Designing a nanobody against a PCRF domain-containing protein

An arginine stands out on the face of the target considered here, a positive charge amid mostly nonpolar and acidic side chains. The target is a PCRF domain-containing protein from Chloroflexota, possibly a single domain of it, and the binder is a nanobody. All structures and binding effects below come from computation, and none is an experimental observation.

Target sequence: MSSDDMLDQVQHYRSIVATYEQLRQEINKLLMKYGGGTENMPAEDLQRYRKLAHERDEIASEMRWLEQQLLDDDNEV

Starting nanobody: EVQLVESGGGVVQPGGSLRLSCAASGSIISRYLMAWYRQAPGKQRELVALINMKGRTDSADSVKGRFTISRVNAKDTVYLQMNSLRPEDTALYYCYMLEFGSLSFEDYWGQGTLVTVSS

A model of the two together, with the target as the first chain:
């Protein structure tokens, strides 16, 4: 597939790393606002936390896949 | 402190050749994906060629067959051999070094070396 190109994979990896770090920072800010956990979060913020955590996990899965492609796809020379 | 220093740029006529070098200090390049980017006036920086930790290479369609990236890990040096140069290859060429794995990311950029292709 055209998206399996190593150049495209590096460019994609670099772009989603930024998104991953943004999500981590947003999650941390939300947790620290309520003492580091979710038990004191109002319903609106708890819903936002769960959405952010889900998005972070999806991005993490993509990053792991790209890391494998950039290392595991080569033929021995 | 990690530093990347490019050299080998210059002025060359169309059809000519240049070999760029990127010397790394403060790091061991064998652990990194290495690449060359270029930025022409008025354009965005674009990825030109890369070489991964196992020595596999890839390059942009616009330079395929003309540019070859290589690495000599014992010298902590990456090269870009540029043949059949065209005026559109005129750009500032940057060495780039990338470490990734375990959801972590570190990258480094050189200062760039200027390549001018003109008659």
């Amino acid at each position: 597939m055209s998206s399996d190109d190593m150049l495209d994979q590096v460019q994609h990896y670099r772009s989603i790393v930024a998104t991953y770090e943004q999500l981590r920072q947003e999650i941390n800010k939300l947790l620290m606002k309520y003492g580091g956990g979710t038990e004191n979060m109002p319903a609106e913020d708890l819903q936002r936390y769960r959405k952010l955590a889900h998005e972070r996990d999806e991005i993490a899965s993509e990053m792991r896949w790209l890391e494998q492609q950039l290392l595991d796809d080569d033929n021995e020379v | 402190e990690v530093q990347l220093v490019e050299s080998g740029g210059g002025v060359v006529q169309p059809g000519g050749s240049l070999r760029l070098s990127c010397a790394a200090s403060g790091s061991i390049i064998s652990r990194y994906l290495m690449a060359w980017y270029r930025q022409a006036p008025g354009k965005q920086r674009e990825l030109v060629a890369l070489i991964n930790m196992k020595g596999r290479t890839d390059s942009a369609d616009s330079v395929k067959g003309r540019f070859t990236i290589s690495r000599v890990n014992a010298k902590d040096t990456v090269y870009l051999q540029m043949n059949s140069l065209r005026p559109e290859d005129t750009a500032l060429y940057y060495c780039y070094m990338l470490e990734f794995g375990s959801l972590s990311f570190e990258d480094y950029w050189g200062q760039g070396t200027l390549v001018t292709v003109s008659s």

Numbering runs sequentially along each chain, without an antibody scheme. At the start, the target's Arg14 hydrogen-bonds to binder Tyr37 and Tyr96. Binder Leu33, Leu47 and Leu50 cover the target's Met6, Leu7 and Val10, while CDR2 reaches its acidic tail. CDR3 lies against the target's helices, including Tyr13 and Val17. Each round changes the parent, meaning the best nanobody so far, and the parent is kept unless the variant improves on it.

1. Leu50Ala + Asn52Tyr + Leu98Glu + Phe100Leu gives a large predicted loss. The model cannot place this variant reliably. In the parent, Leu50 covers target Met6, Leu7 and Val10, Asn52 bonds to the backbone of target Leu70, and Phe100 sits among target Tyr13, Glu67, Leu70 and Leu71. Shrinking two hydrophobic residues may contribute, but no single change can be blamed.

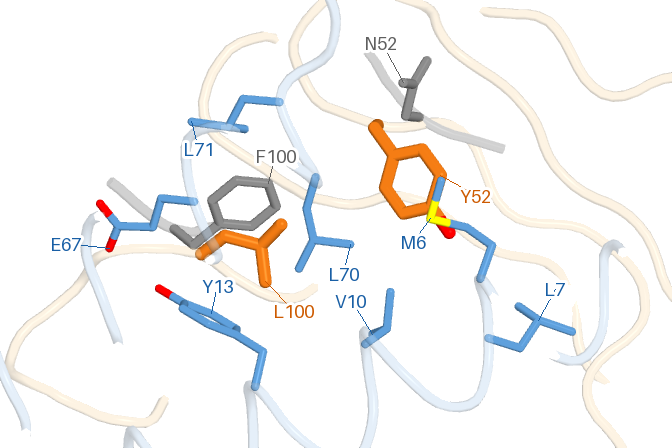
Asn52Tyr and Phe100Leu near target Met6, Tyr13 and Leu70, with old side chains gray, new ones orange and target residues blue. Dashes in these pictures mark polar contacts in a single prediction; the discussion ignores those that don't recur across predictions.

2. With Leu50Glu + Phe105Trp, predicted affinity falls sharply. Again no dependable pose emerges. Glutamate brings a charge to the nonpolar patch that Leu50 covered, and tryptophan may be too bulky where Phe105 met target Tyr13, Arg14 and Val17.

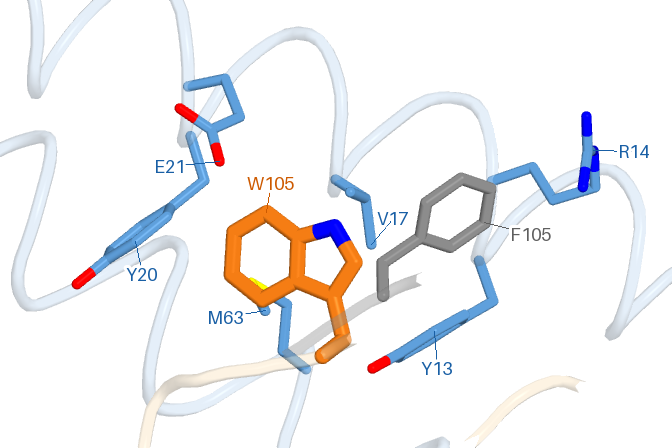
Phe105Trp beside target Tyr13, Arg14 and Val17.

3. Leu50Ile + Gly101Pro + Leu103Phe + Ser104Arg makes the modelled interaction weaker. Ile50 keeps target Met6 and Leu7 but loses Val10. Phe103 gives up the leucine's contacts with target Ala60, Met63 and Arg64, Arg104 finds no partner, and Pro101 stays marginal. A new salt bridge from binder Asp107 to target Arg14 apparently cannot offset the lost packing.

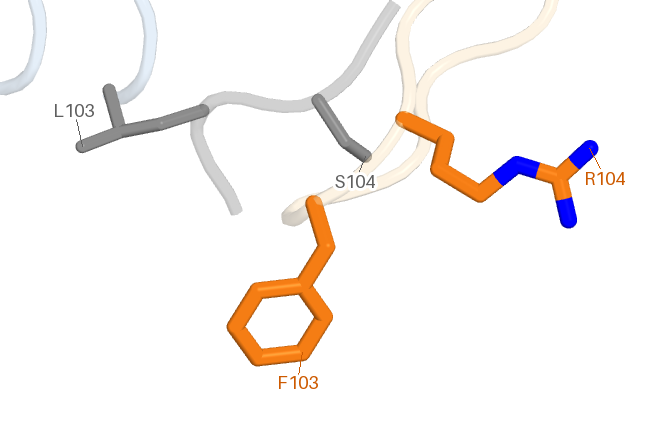
Leu103Phe and Ser104Arg, with the old binder laid onto the new pose.

4. Ser104Gly + Phe105Tyr brings a predicted gain. Tyr105 keeps an aromatic ring against target Tyr13 and Val17, while Gly104 makes no lasting contact. In CDR1, binder Arg31 now pairs with target Glu67 and Asp73 and leans on Leu71, although binder Met53 and Leu103 lose some contacts. The new charge pairing may explain the gain, but neither change is isolated. Both are carried forward.

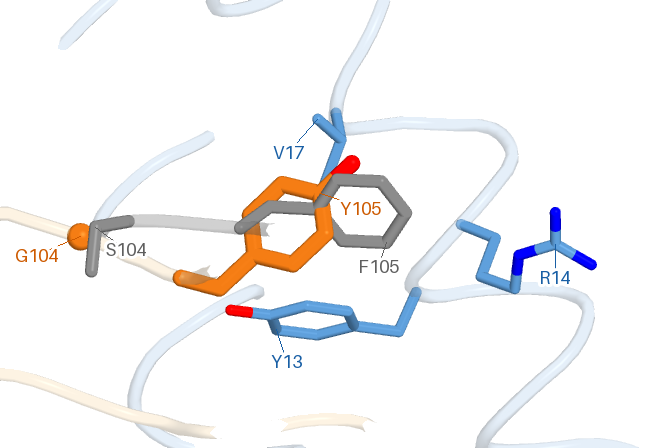
Ser104Gly and Phe105Tyr near target Tyr13, Arg14 and Val17.

5. Gly101Ile raises predicted affinity. The isoleucine only grazes target Glu67. Binder Leu98 gains contact with target Arg14, while binder Leu33 loses target Val10 and binder Tyr37 loses its hydrogen bond. These shifts do not clearly explain the gain, though replacing glycine may steady CDR3. This variant becomes the parent.

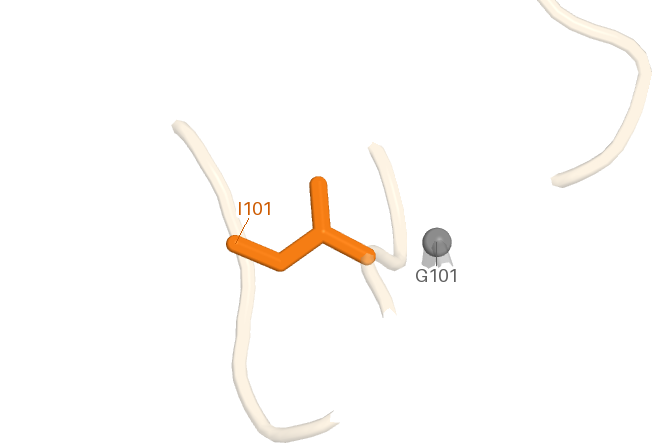
Gly101Ile in the binder.

6. After Leu33Phe + Ser59Gly + Tyr105Phe + Asp107Ala, the nanobody is much less likely to bind, by the model. Ala107 cannot form the aspartate's salt bridge with target Arg14, and Phe33 contacts target Val10 where the leucine met Leu70. Phe105 keeps the tyrosine's neighbours, and position 59 stays peripheral. The missing charge pair is one plausible cause.

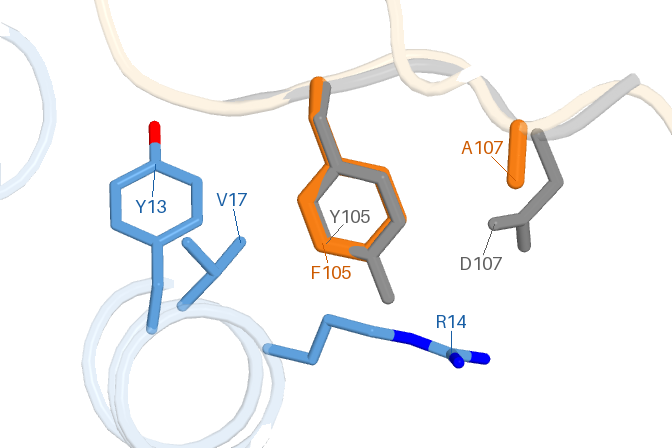
Tyr105Phe and Asp107Ala near target Tyr13, Arg14 and Val17.

7. Tyr105Asn produces a large predicted loss. Asparagine hydrogen-bonds to target Glu21 but abandons Tyr13, Arg14 and Val17, and binder Arg31 loses its salt bridges. Since this change stands alone, it suggests that a small polar group cannot replace a broad ring on this helix.

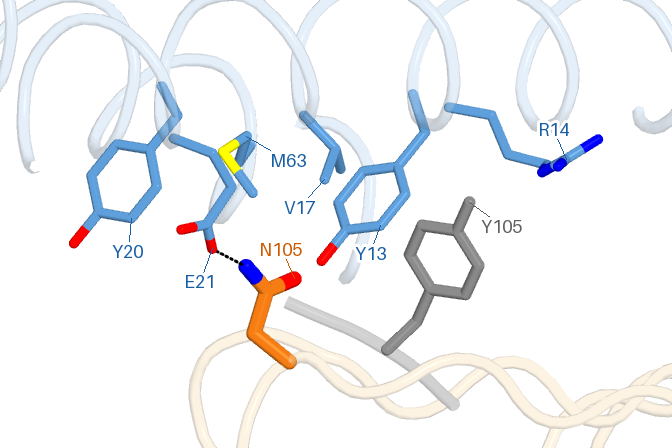
Tyr105Asn among target Tyr13, Arg14, Val17 and Glu21.

8. With Leu33Asn + Asp58Met, the modelled interaction gets far weaker. The binder's position becomes uncertain. Asparagine puts a polar group where Leu33 met target Leu70. Methionine removes a like charge near target Asp5, but also the carboxylate that bonded to the backbone of target Met6 and Leu7. An acid often suits the exposed amides at the start of a helix, so either change could be costly.

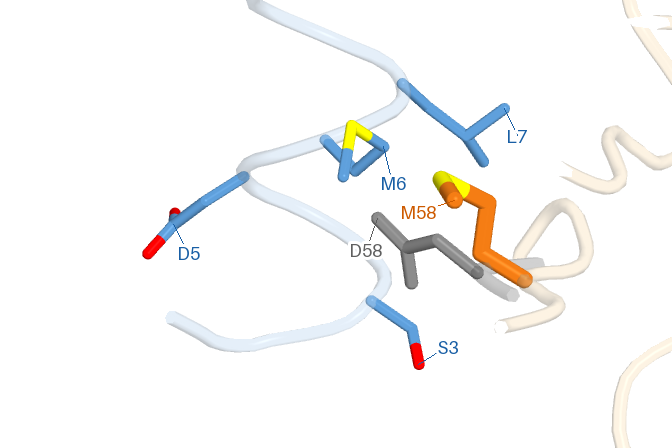
Asp58Met near target Ser3, Asp5, Met6 and Leu7.

9. Tyr32Trp + Leu98Glu lowers predicted affinity greatly. Trp32, like the tyrosine, only brushes target Leu71. Glu98 trades nonpolar contact with target Arg14 for a salt bridge. That looks attractive, but binder Asp107 already pairs with this arginine, and shielding another acid from water may cost more than it returns.

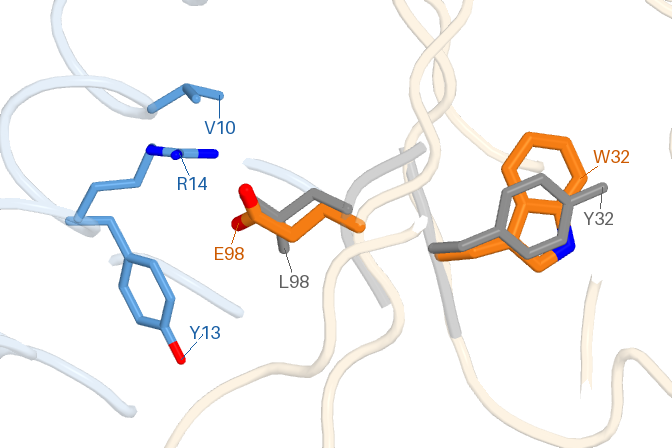
Tyr32Trp and Leu98Glu, with target Val10, Tyr13 and Arg14.

10. Met53Lys + Thr57Ser + Ile101Leu + Gly104Ser leads to a large predicted loss. Lys53 settles against target Leu71, while binder Arg31 loses that residue and its salt bridges to target Glu67 and Asp73. The lysine may be displacing it. Ser57 and Leu101 contribute little contact, and Ser104 keeps the backbone hydrogen bond to target Tyr13 that Gly104 makes in the current parent.

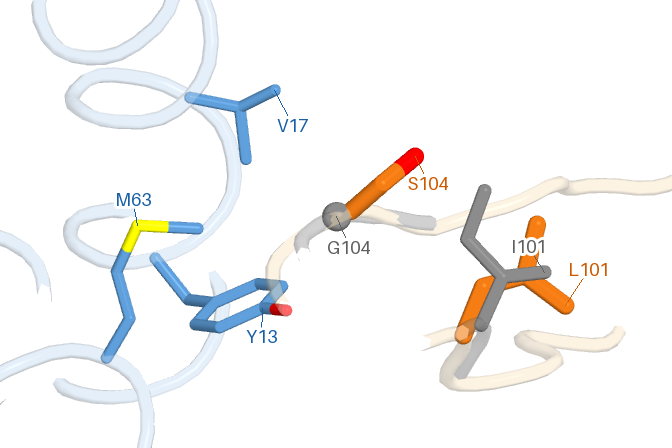
Ile101Leu and Gly104Ser, with target Tyr13, Val17 and Met63.

11. Tyr32Asn + Ser59Asn leaves predicted affinity about level. Before and after, these positions only skim target Leu71 and Leu7, respectively, which fits their tolerance. Binder Leu33 and Tyr37 regain target Val10 and Arg14 without evident benefit, and the parent stays.

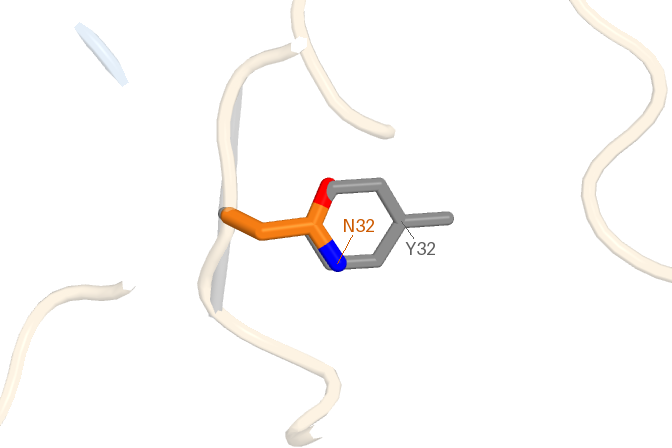
Tyr32Asn in the binder.

12. Tyr32Asn + Thr57Ser + Ser102Pro + Glu106Val makes the modelled interaction stronger. None of these residues has substantial target contact, before or after. Binder Leu33 and Tyr37 regain their partners, but they also do so in round 11, so the contacts leave the gain unexplained. Proline may stiffen CDR3, and removing glutamate may suit an acidic target. All four changes enter the parent.

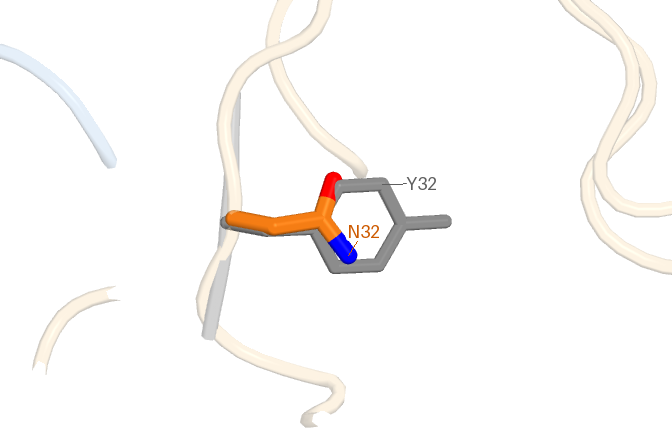
Tyr32Asn, one of this round's changes.

13. Phe100Tyr causes a steep fall in predicted affinity. One added hydroxyl leaves the model unable to settle on a pose. The phenylalanine sits among target Tyr13, Glu67, Leu70 and Leu71, so this pocket probably demands a close, nonpolar fit.

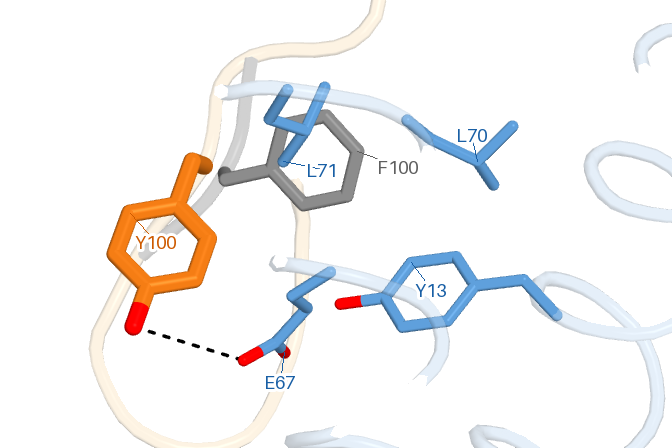
Phe100Tyr among target Tyr13, Glu67, Leu70 and Leu71.

14. Arg56Gly + Ser59Asp + Phe100Asp + Asp107Arg is far less likely to bind, by the model. No trustworthy complex is found. The changes remove Arg56's salt bridge with target Asp72, put an acid in the Phe100 pocket, and turn the partner of target Arg14 into a like charge. Any of these could be enough.

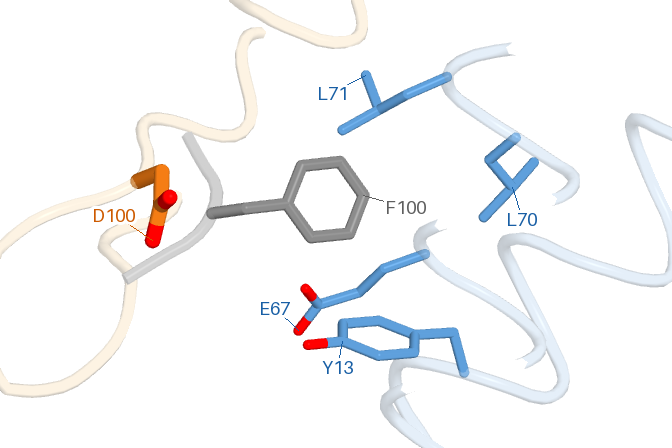
Phe100Asp laid onto the earlier design's pose, near target Tyr13, Glu67, Leu70 and Leu71.

15. Arg56Glu gives a large predicted loss. The arginine lies against target Met6, bonds to the backbone of target Gln69 and pairs with Asp72. Glutamate keeps only a faint touch on Met6, and binder Arg31 loses its contacts too. The acidic tail appears to need a positive partner here.

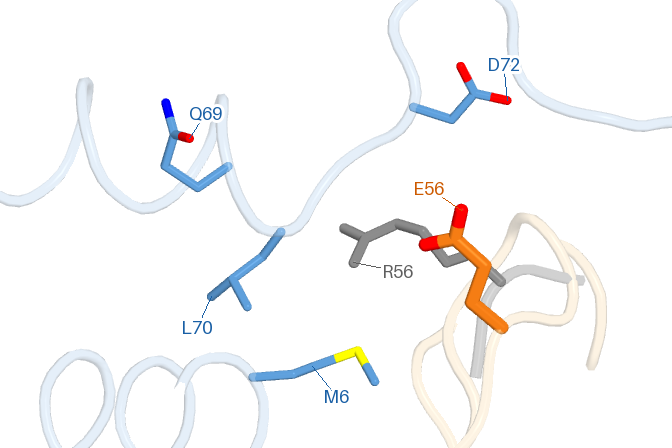
Arg56Glu near target Met6, Gln69, Leu70 and Asp72.

16. Leu33Ile + Met53Arg + Glu99Ile + Pro102Thr makes little predicted difference. Ile33 keeps target Leu70 while losing Val10, and the other positions have no stable target contact in either form. A conservative swap and changes outside the interface seem tolerated, but the parent is retained.

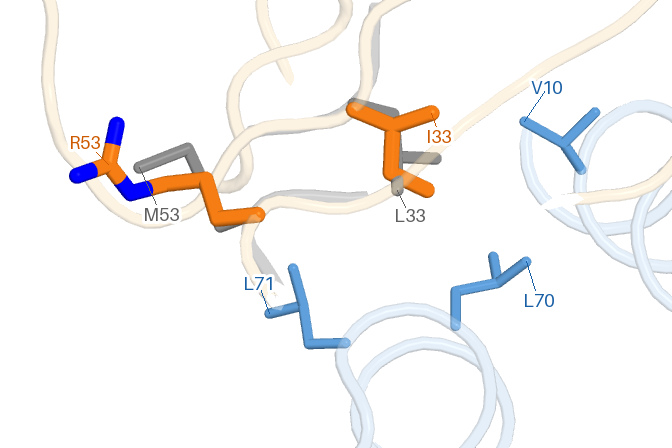
Leu33Ile and Met53Arg, with target Val10, Leu70 and Leu71.

17. With Tyr96Arg + Tyr105His, predicted affinity drops a long way. Arg96 replaces a hydrogen bond to target Arg14 with a neighbouring positive charge. His105 keeps target Tyr13 and Val17, but it and binder Tyr37 and Leu98 all lose Arg14. Repulsion is a likely contributor, though the smaller ring may share responsibility.

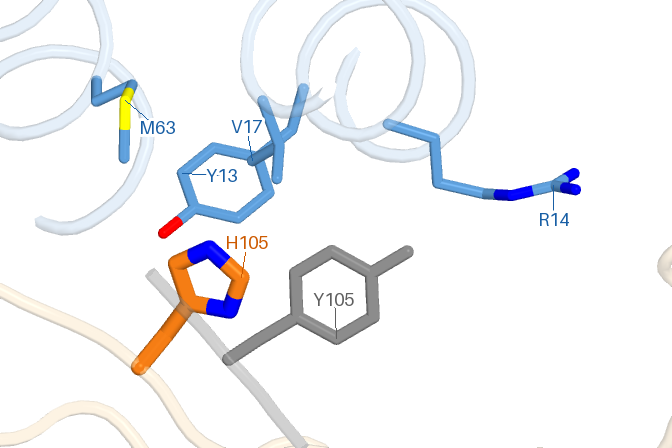
Tyr105His beside target Tyr13, Arg14 and Val17.

18. Arg31Tyr + Asn52Gln + Tyr96Phe + Leu103Phe greatly weakens the modelled interaction. Tyr31 loses the arginine's salt bridges, Gln52 loses the asparagine's hydrogen bond to target Asp72, and Phe96 touches target Arg14 without bonding to it. Phe103 adds target Ala60 to its contact with Tyr20, seemingly too little to offset the polar losses.

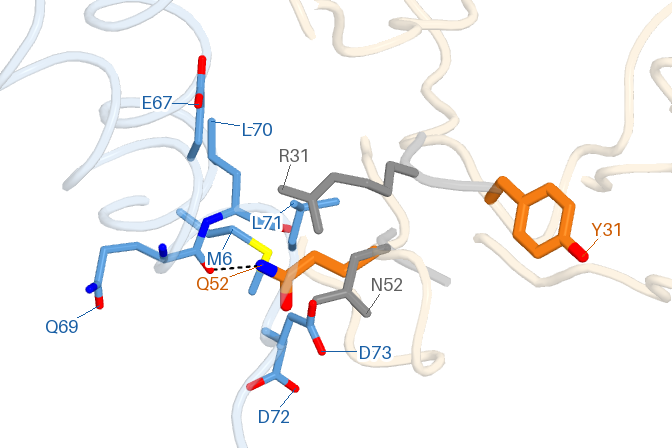
Arg31Tyr and Asn52Gln near target Glu67, Leu71, Asp72 and Asp73.

19. Asn52Gln + Tyr105Phe results in a large predicted loss. Phe105 keeps the tyrosine's contacts. The longer Gln52 reaches the backbone of target Gln69 but loses Asp72, while binder Arg31, Lys54 and Arg56 each give up a polar link. This points toward disruption around position 52, although the missing hydroxyl at 105 is never tested alone.

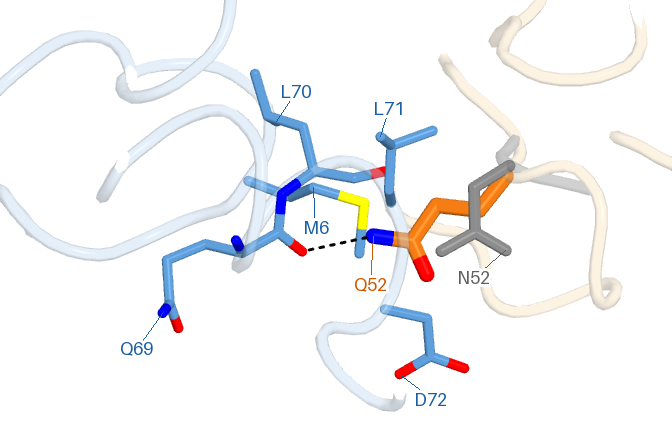
Asn52Gln near target Met6, Gln69, Leu70 and Asp72.

The best design is that of round 12, carrying Tyr32Asn + Thr57Ser + Gly101Ile + Ser102Pro + Ser104Gly + Phe105Tyr + Glu106Val. It shows a large predicted gain over the start, and its interface is modelled with confidence.

Final nanobody: EVQLVESGGGVVQPGGSLRLSCAASGSIISRNLMAWYRQAPGKQRELVALINMKGRSDSADSVKGRFTISRVNAKDTVYLQMNSLRPEDTALYYCYMLEFIPLGYVDYWGQGTLVTVSS

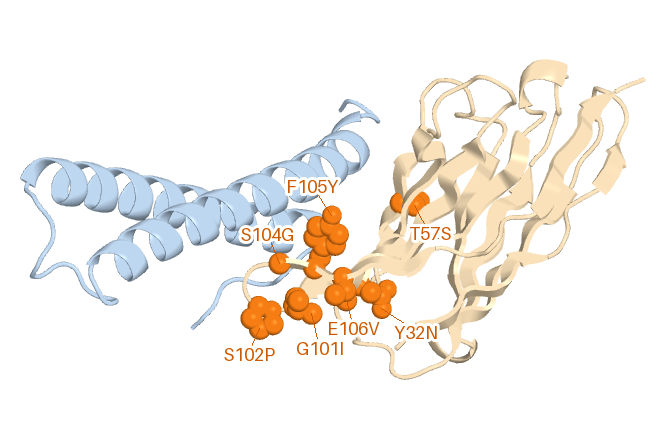
The final complex, with the target pale blue, the binder pale orange and side chains that differ from the start as orange spheres.

The predictions favor a binder with a nonpolar centre and well-matched charges around it. Binder Phe100 fills the pocket beside target Tyr13, Leu70 and Leu71, and Tyr105 spreads its ring over target Tyr13, Arg14 and Val17. Aliphatic side chains at binder positions 33, 47 and 50 cover target Met6, Leu7 and Val10.

The target's acidic edge, from Glu67 into the tail, is best met by binder Arg31 and Arg56, with the short amide of Asn52 alongside. Target Arg14 is served by binder Asp107, the hydroxyls of Tyr37 and Tyr96, and the nonpolar Leu98. Binder Asp58 sits at the start of the target's first helix. The accepted changes lie mostly in CDR3, often with little direct contact, so loop shape may matter as well.

The clearest things to avoid, by the model, are a hydroxyl on the ring at binder position 100, a small polar residue at 105 and an acid at 56. Combined changes also argue, less firmly, against an acid at 50 or 98, a longer side chain at 52 and a positive charge facing target Arg14.